Biochemist: The target is the divalent-cation tolerance protein CutA from Alphaproteobacteria: MMAEIVEISATYDNRDDALSAARLLVDLQLAACVHVEGPITSIYRWEGKIAEEAEWHLTAKTRTDLRQAAIEHMEKTHPYELPAILSRDIQTSPAFAAWVANETKT

The starting binder is a nanobody, numbered sequentially along its chain: QVQLVESGGGLVRPGGSLRLSCAASGSSISGYTMGWYRQAPGKQRELVARINTKEFPDYADSVKGRFTISRDNAKNAVYLQMNSLKPEDTAVYYCNAKDAWDHRKDYWGQGTQVTVSS

This is the structural model for those sequences.
């Protein structure tokens, strides 16, 4: 049997910002586990030109009923005006989903 | 372009307080994440506090509970209230403005010295 949780991702322009965001999500129990990886290369069009830069990628694991609260917190606290905060439903073992539920609060 | 001028630094005894000000000109700070960084001799510049366009503050662990950042978009200014100062807070403090839409654009002030000593 599989169970469902949510993964929420965002990017930051330096490692310390990503780590700070990750710690706050866990401290507030908006996420059970957060991974920070990087640097990654972000490529995008901005003001008519292609931009390339290093960013740090954050992925948070949380309950499905905490999706909106976690996204709202991340949007409110993010240093960018329009951060790329994305979420997806993912399947996992029932044991891991139970751990995620035990480490998050409403 | 944004130009930033810090003020309010000085010499203070341990346990004392100072309030730093950063006056911005050239553009409104309303579209910028504003921050205070510090650099002690022989050390790398480090984040002290910053405040995003939605007024959410973020602090270095070493200053949490002692320092408070605030912004006044109407006055185009950012402040750092520093309480319970310690000798390890001695550094040059820099104001930073980072464009919240294009985070590759940022601007720095010239710095103000804070010295905490008997």
């Amino acid at each position: 049997m599989m169970a469902e949780i949510v993964e929420i991702s965002a990017t930051y322009d330096n490692r310390d910002d990503a780590l700070s965001a990750a710690r706050l999500l866990v401290d507030l129990q908006l996420a059970a586990c957060v991974h920070v990886e990087g640097p990654i290369t972000s490529i995008y069009r901005w003001e008519g030109k292609i931009a390339e830069e290093a960013e740090w990628h954050l992925t948070a694991k949380t309950r499905t009923d905490l999706r909106q609260a976690a996204i709202e917190h991340m949007e409110k606290t993010h240093p960018y005006e329009l951060p790329a905060i994305l979420s997806r439903d993912i399947q996992t073992s029932p044991a891991f989903a139970a751990w995620v539920a035990n480490e998050t609060k409403t | 372009q944004v130009q930033l001028v810090e003020s309010g630094g000085g010499l203070v005894r341990p346990g004392g307080s100072l309030r730093l000000s950063c006056a911005a000109s050239g553009s409104s700070i309303s579209g910028y994440t504003m921050g205070w960084y510090r650099q002690a001799p022989g050390k790398q510049r480090e984040l002290v506090a910053r405040i995003n366009t939605k007024e959410f503050p973020d602090y270095a662990d070493s200053v949490k509970g002692r320092f408070t950042i605030s912004r006044d978009n109407a006055k185009n200014a950012v402040y750092l209230q520093m309480n319970s100062l310690k000798p390890e807070d001695t550094a040059v403090y820099y104001c930073n403005a980072k464009d919240a839409w294009d985070h590759r654009k940022d601007y720095w002030g010239q710095g103000t010295q804070v010295t905490v000593s008997s």

Where do they meet?

Structural biologist: The site includes the target's loop from His78 to Pro83, the helix end just before it, Asp13, Asp17 and Leu24, and strand residues such as Trp46 and Glu53. Both the structures and the binding changes come from a model's predictions, with nothing measured. Each candidate is compared with the template, the best design so far, and every mutation is in the binder.

Biochemist: Lys54 in CDR2 rests against target Lys76. What does Lys54 to Arg do?

Structural biologist: Predicted binding is essentially unchanged, so lysine stays. Arginine adds a salt bridge to target Glu81 and hydrogen bonds to the backbone of Glu75, Lys76, His78 and Tyr80, with no apparent benefit.

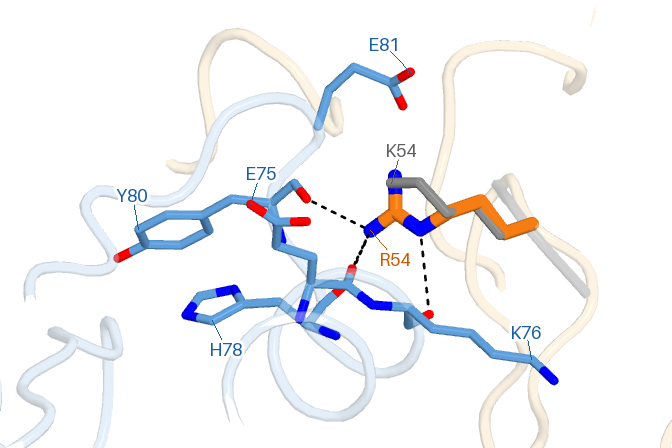
Lys54 to Arg by target Glu75, Lys76, His78, Tyr80 and Glu81, with the old side chain gray, the new one orange and the target blue. Throughout, dashed lines are the polar contacts of just the one model drawn; the text follows the consensus of the predictions, so the two can differ.

Biochemist: What about Phe56 to His, Ala100 to Lys and Asp102 to Met together? Phe56 touches target Leu24 and Thr77, Ala100 pairs backbones with target Glu81, and Asp102 lies against target Trp46.

Structural biologist: That is a large predicted loss. The model cannot place this binder reliably, and the blame cannot be divided among the mutations.

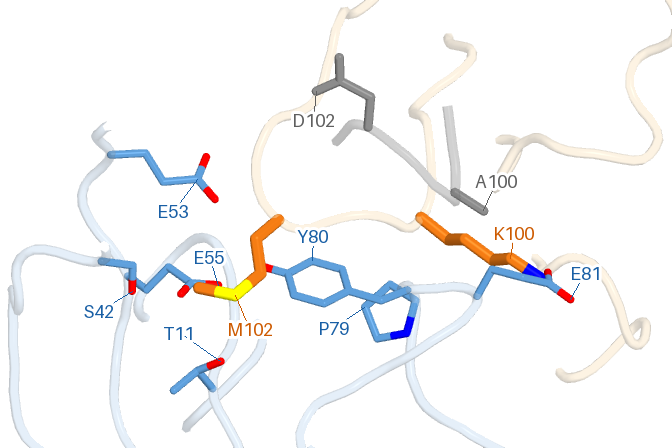
Ala100 to Lys and Asp102 to Met, overlaid on the template's pose near target Glu53, Pro79, Tyr80 and Glu81.

Biochemist: Arg50 in CDR2 forms a salt bridge with target Asp17. How does Arg50 to Leu fare?

Structural biologist: It is strongly disfavored by the calculation, and the binding position becomes uncertain. Leucine is shorter and uncharged, so the loss of the ion pair is the likely cause.

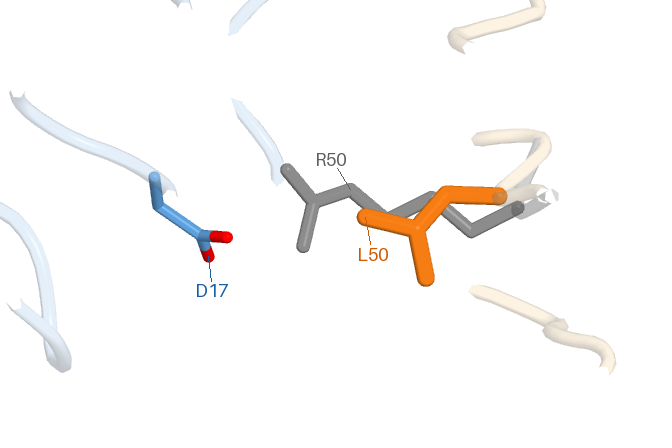
Arg50 to Leu, overlaid on the template's pose beside target Asp17.

Biochemist: Thr33 in CDR1 hydrogen-bonds to the backbone of target Pro79. And Thr33 to Val?

Structural biologist: Predicted binding is improved, and this becomes the template. Valine has a methyl in place of threonine's hydroxyl and nestles against Pro79. A small nonpolar contact seems to suit the proline ring better than the hydrogen bond does.

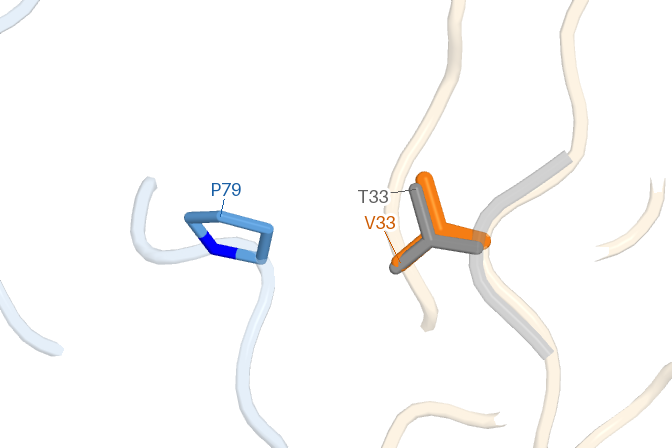
Thr33 to Val beside target Pro79.

Biochemist: In CDR3, take Ala100 to Lys, Trp101 to Glu and His103 to Asp. Ala100 meets target Glu81, Trp101 touches target Trp46, Glu81 and Leu82, and His103 contacts target Asp13, Glu53 and Tyr80.

Structural biologist: Predicted binding is much weaker, with no dependable arrangement of the complex. Swapping rings for carboxylates beside acidic target residues plausibly hurts, but no mutation is isolated here.

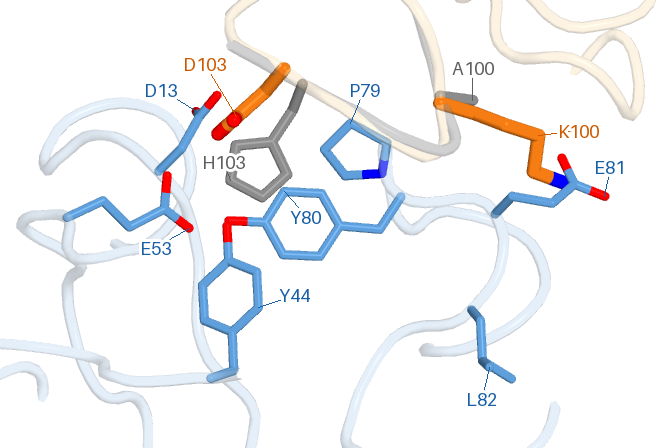
Ala100 to Lys and His103 to Asp, overlaid on the template's pose near target Asp13, Glu53, Tyr80 and Glu81.

Biochemist: What about Trp101 to Leu alone, at that contact with target Trp46, Glu81 and Leu82?

Structural biologist: It is predicted to be deleterious. Leucine keeps Trp46 and Glu81 but loses Leu82, probably because it is too small to span the patch. Binder Lys54 gains a hydrogen bond to the backbone of target Glu75, which does not compensate.

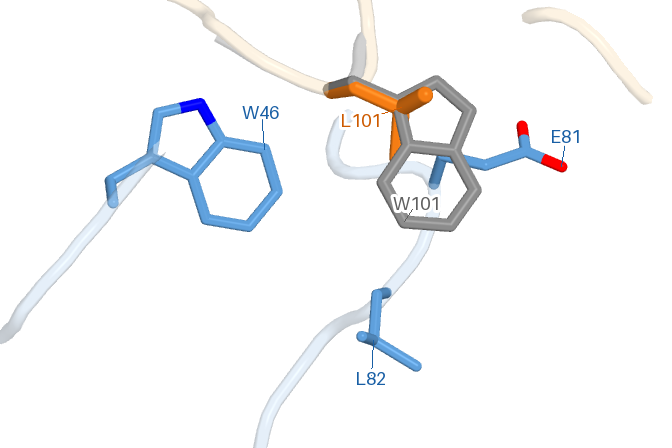
Trp101 to Leu among target Trp46, Glu81 and Leu82.

Biochemist: Asp102 touches target Trp46 and sits near the like charge of target Glu47. What happens with Asp102 to Phe?

Structural biologist: Predicted binding is sharply reduced. Phenylalanine still meets Trp46, but binder Ala100 stops nestling against target Glu81 and binder His103 loses its hydrogen bond to target Tyr80. The bulkier group may shift CDR3.

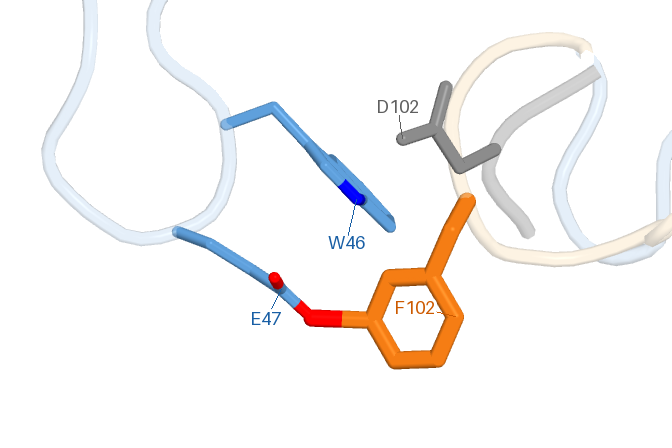
Asp102 to Phe near target Trp46 and Glu47.

Biochemist: Asn52 in CDR2 hydrogen-bonds to the backbone of target Lys76, Thr77 and His78. How about Asn52 to Tyr?

Structural biologist: A large predicted loss follows, and the model finds no convincing fit. A short amide can bond closely to the backbone at a helix end, where a tyrosine ring probably lacks room.

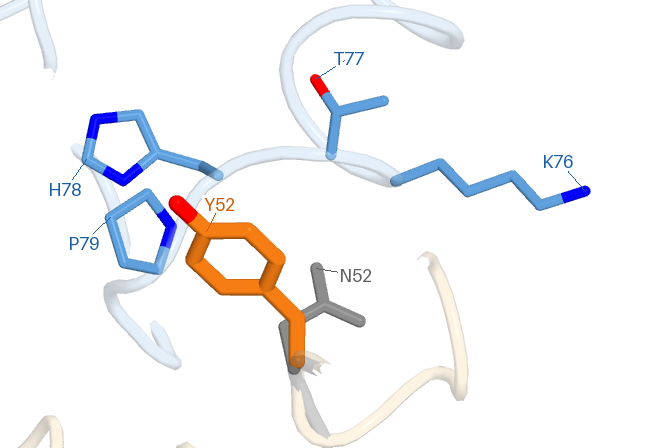
Asn52 to Tyr, overlaid on the template's pose by target Lys76, Thr77, His78 and Pro79.

Biochemist: Phe56 leans on target Leu24 and Thr77. What does Phe56 to Trp give?

Structural biologist: A predicted gain, so Trp56 joins Val33 in the template. The indole keeps both contacts and also reaches target His73 and Lys76, likely covering more of this helical surface.

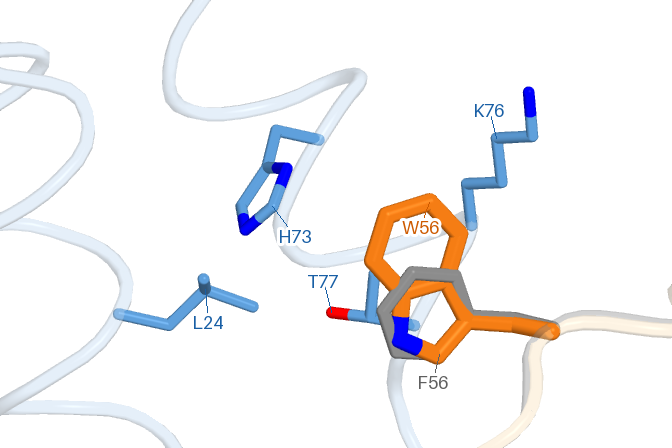
Phe56 to Trp against target Leu24, His73, Lys76 and Thr77.

Biochemist: Lys54 still rests against target Lys76. What does Lys54 to Arg do in this template?

Structural biologist: It is predicted to be neutral and is not kept. Arginine bonds to the backbone of target Glu75, His78, Tyr80 and Glu81, again showing that extra hydrogen bonds need not improve a prediction.

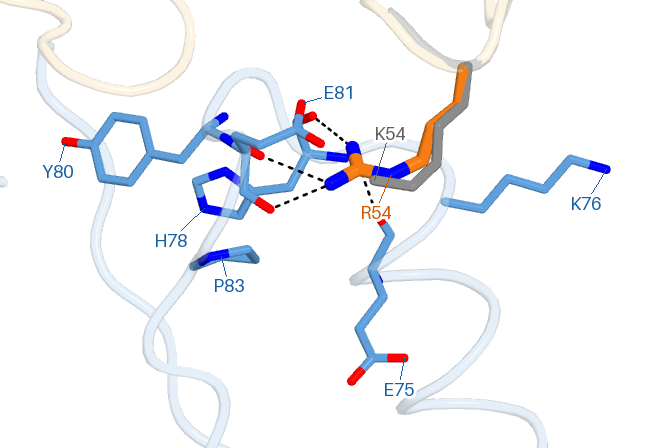
Lys54 to Arg near target Glu75, Lys76, His78, Tyr80 and Glu81.

Biochemist: Binder Thr53 hydrogen-bonds to target Glu81. And Thr53 to Ala?

Structural biologist: That is heavily disfavored by the calculation, which no longer settles on a position for the binder. Alanine has no hydroxyl, suggesting that this bond helps anchor CDR2.

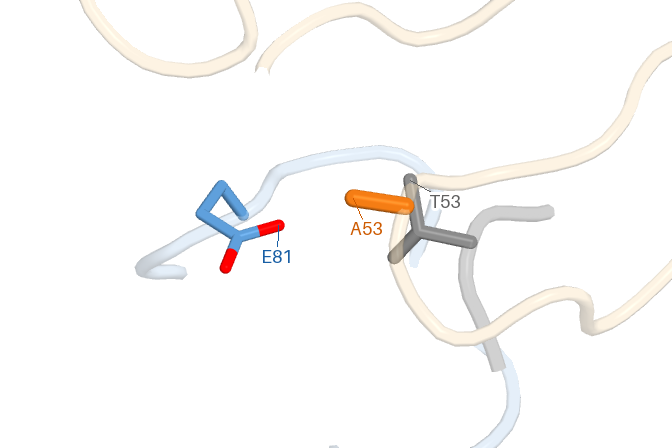
Thr53 to Ala beside target Glu81.

Biochemist: Consider Ser30 to Lys, Lys54 to Arg and Asp58 to Leu. Lys54 meets target Lys76, while the other two have no consistent partner in this template.

Structural biologist: Predicted binding is about the same, so the template stands. Arg54 makes its backbone bonds, Lys30 stays clear of the target, and Leu58 only grazes target Ser20.

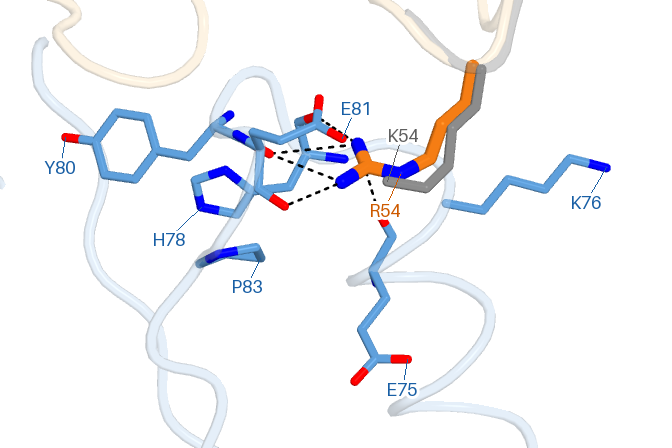
Lys54 to Arg by target Glu75, Lys76, His78, Tyr80 and Glu81.

Biochemist: What about Trp101 to Tyr, where the indole spans target Trp46, Glu81 and Leu82?

Structural biologist: Predicted binding is weaker. Like leucine, tyrosine keeps Trp46 and Glu81 but misses Leu82, so reach seems to matter beyond aromatic character. Binder Asp102 is no longer close to target Glu47, but that does not rescue it.

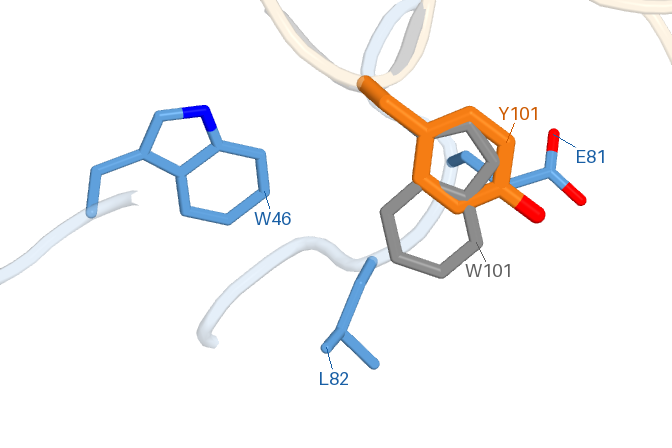
Trp101 to Tyr among target Trp46, Glu81 and Leu82.

Biochemist: Ser30 in CDR1 has no regular contact with the target. How does Ser30 to Lys do alone?

Structural biologist: The calculation is indifferent, and serine stays. Lysine finds no partner either, so this position appears to lie outside the interface.

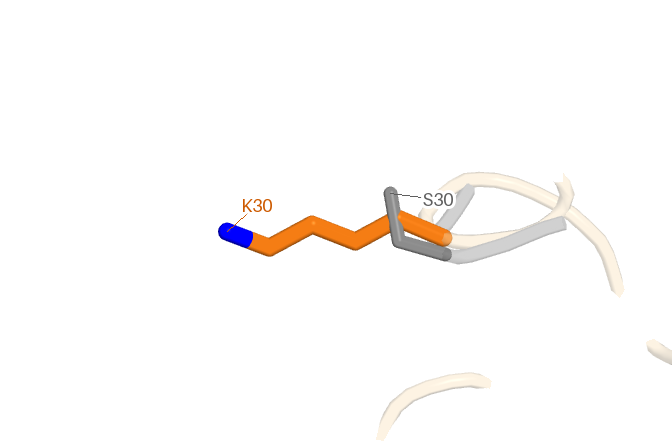
Ser30 to Lys, with no target residue near enough to draw.

Biochemist: Lys98 in CDR3 forms a salt bridge with target Asp13. What of Lys98 to Tyr?

Structural biologist: It is predicted to be highly deleterious, leaving the binder's placement in doubt. Tyrosine cannot supply the positive charge that Asp13 presumably needs, and its ring may also crowd the site.

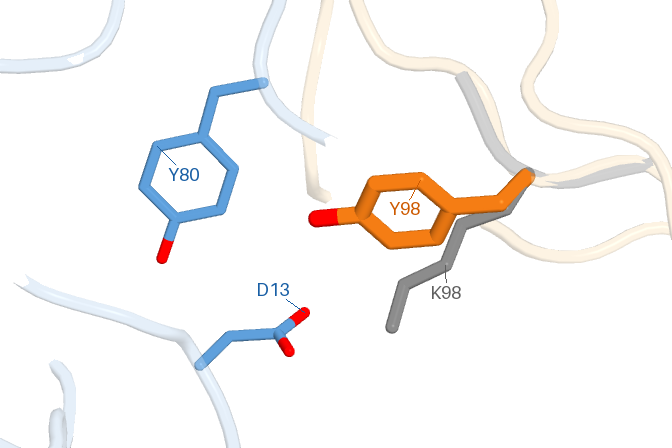
Lys98 to Tyr, overlaid on the template's pose near target Asp13 and Tyr80.

Biochemist: Now take Lys54 to Arg, Pro57 to Ala and Asp58 to Leu. Only Lys54 consistently touches the target, at Lys76.

Structural biologist: Predicted binding is stronger, and all three enter the template. Arg54 bonds to the backbone of target Glu75, His78, Tyr80 and Glu81, Ala57 and Leu58 have no lasting partners, and binder Trp56 loses target His73. These contacts do not explain the gain. Removing proline might let CDR2 settle differently, but that mutation is never tested alone.

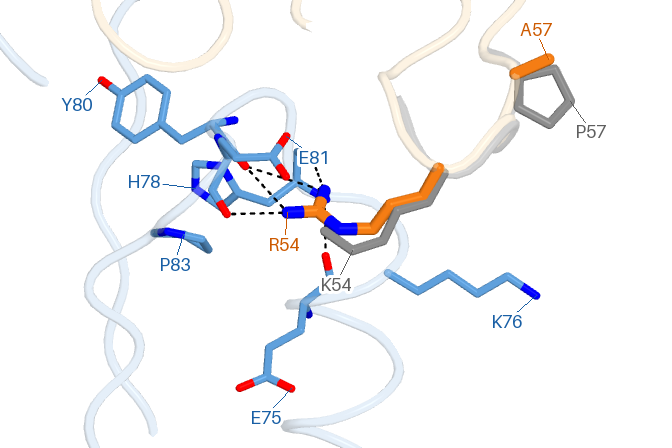
Lys54 to Arg and Pro57 to Ala, with target Glu75, Lys76, His78, Tyr80 and Glu81.

Biochemist: Asp102 remains against target Trp46 and close to Glu47. What does Asp102 to Lys do?

Structural biologist: Predicted binding is reduced, despite the opposite charge. Lysine only brushes both residues, while binder Ala100 loses close contact with target Glu81 and binder His103 with target Asp13. As with phenylalanine, a larger replacement seems to disturb the loop.

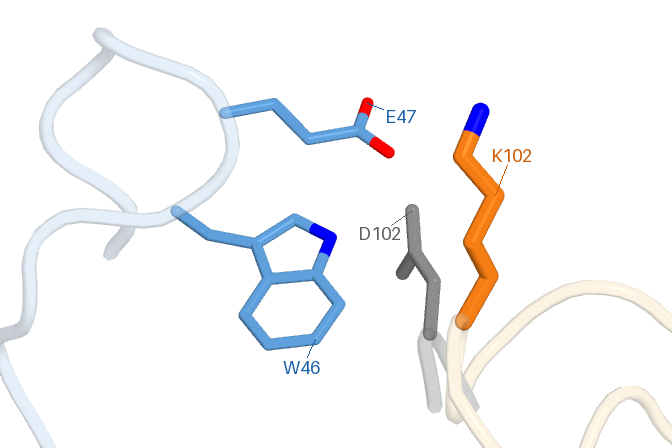
Asp102 to Lys near target Trp46 and Glu47.

Biochemist: How about Val33 to Tyr, Trp56 to Leu and Ala100 to Gly? Their target partners are, in order, Pro79, Leu24 with Thr77, and Glu81.

Structural biologist: The predicted loss is large, and no trustworthy complex emerges. Crowding at 33, less surface at 56 and a looser backbone at 100 could each contribute.

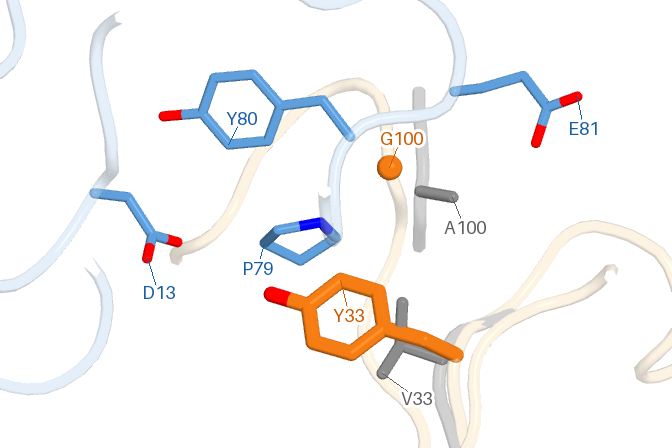
Val33 to Tyr and Ala100 to Gly, overlaid on the template's pose by target Asp13, Pro79, Tyr80 and Glu81.

Biochemist: Arg54 touches target Lys76 and bonds to the backbone around it. And Arg54 to Tyr?

Structural biologist: Predicted binding is far weaker, with the binder's position unresolved. Both lysine and arginine work here, so a flexible, positive side chain probably suits the backbone carbonyls at this helix end better than a rigid ring.

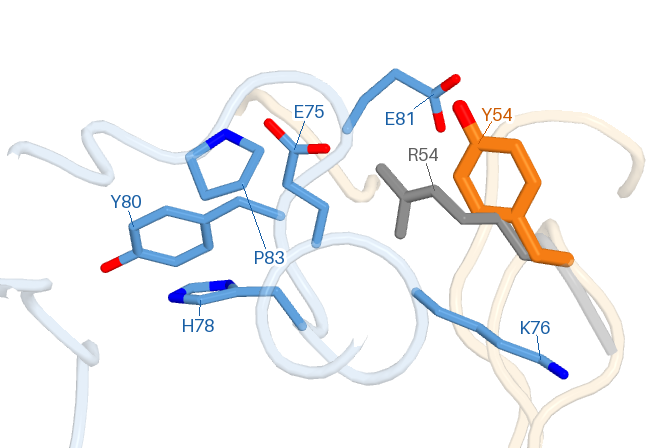
Arg54 to Tyr, overlaid on the template's pose among target Glu75, Lys76, His78, Tyr80 and Glu81.

Biochemist: Which design comes out best overall?

Structural biologist: The one carrying Val33, Arg54, Trp56, Ala57 and Leu58, with a confidently modelled interface and a large predicted gain over the start: QVQLVESGGGLVRPGGSLRLSCAASGSSISGYVMGWYRQAPGKQRELVARINTREWALYADSVKGRFTISRDNAKNAVYLQMNSLKPEDTAVYYCNAKDAWDHRKDYWGQGTQVTVSS

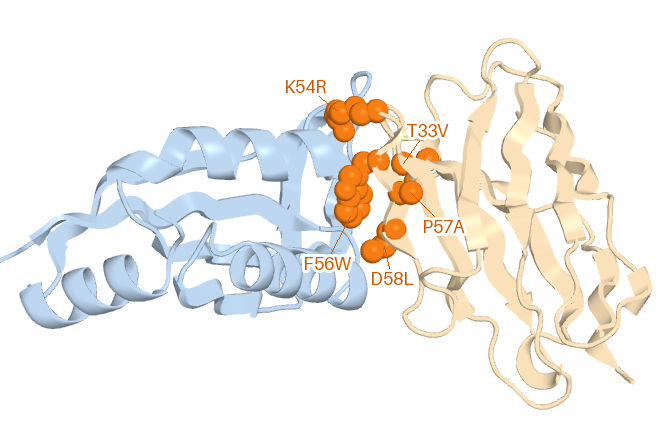
The final complex, with the target pale blue, the binder pale orange and the side chains that differ from the start as orange spheres.

Biochemist: So what does this target want from a binder?

Structural biologist: The predictions favor positive partners for its aspartates: binder Arg50 for target Asp17 and binder Lys98 for target Asp13. Along the target's stretch from Glu75 to Glu81, they favor short hydrogen-bonding side chains, Asn52 and Thr53, with lysine or arginine at binder position 54.

For nonpolar contact, they favor binder Val33 against target Pro79, Trp56 against target Leu24 and Thr77, and Trp101 reaching from target Trp46 to Leu82. Binder Ala100 and His103 also sit in the interface, though neither is tested alone, and position 30 appears tolerant.

They disfavor removing either salt bridge or the Thr53 hydroxyl, putting tyrosine at 52 or 54, shrinking Trp101, and replacing Asp102 with something larger, even when its charge looks mismatched.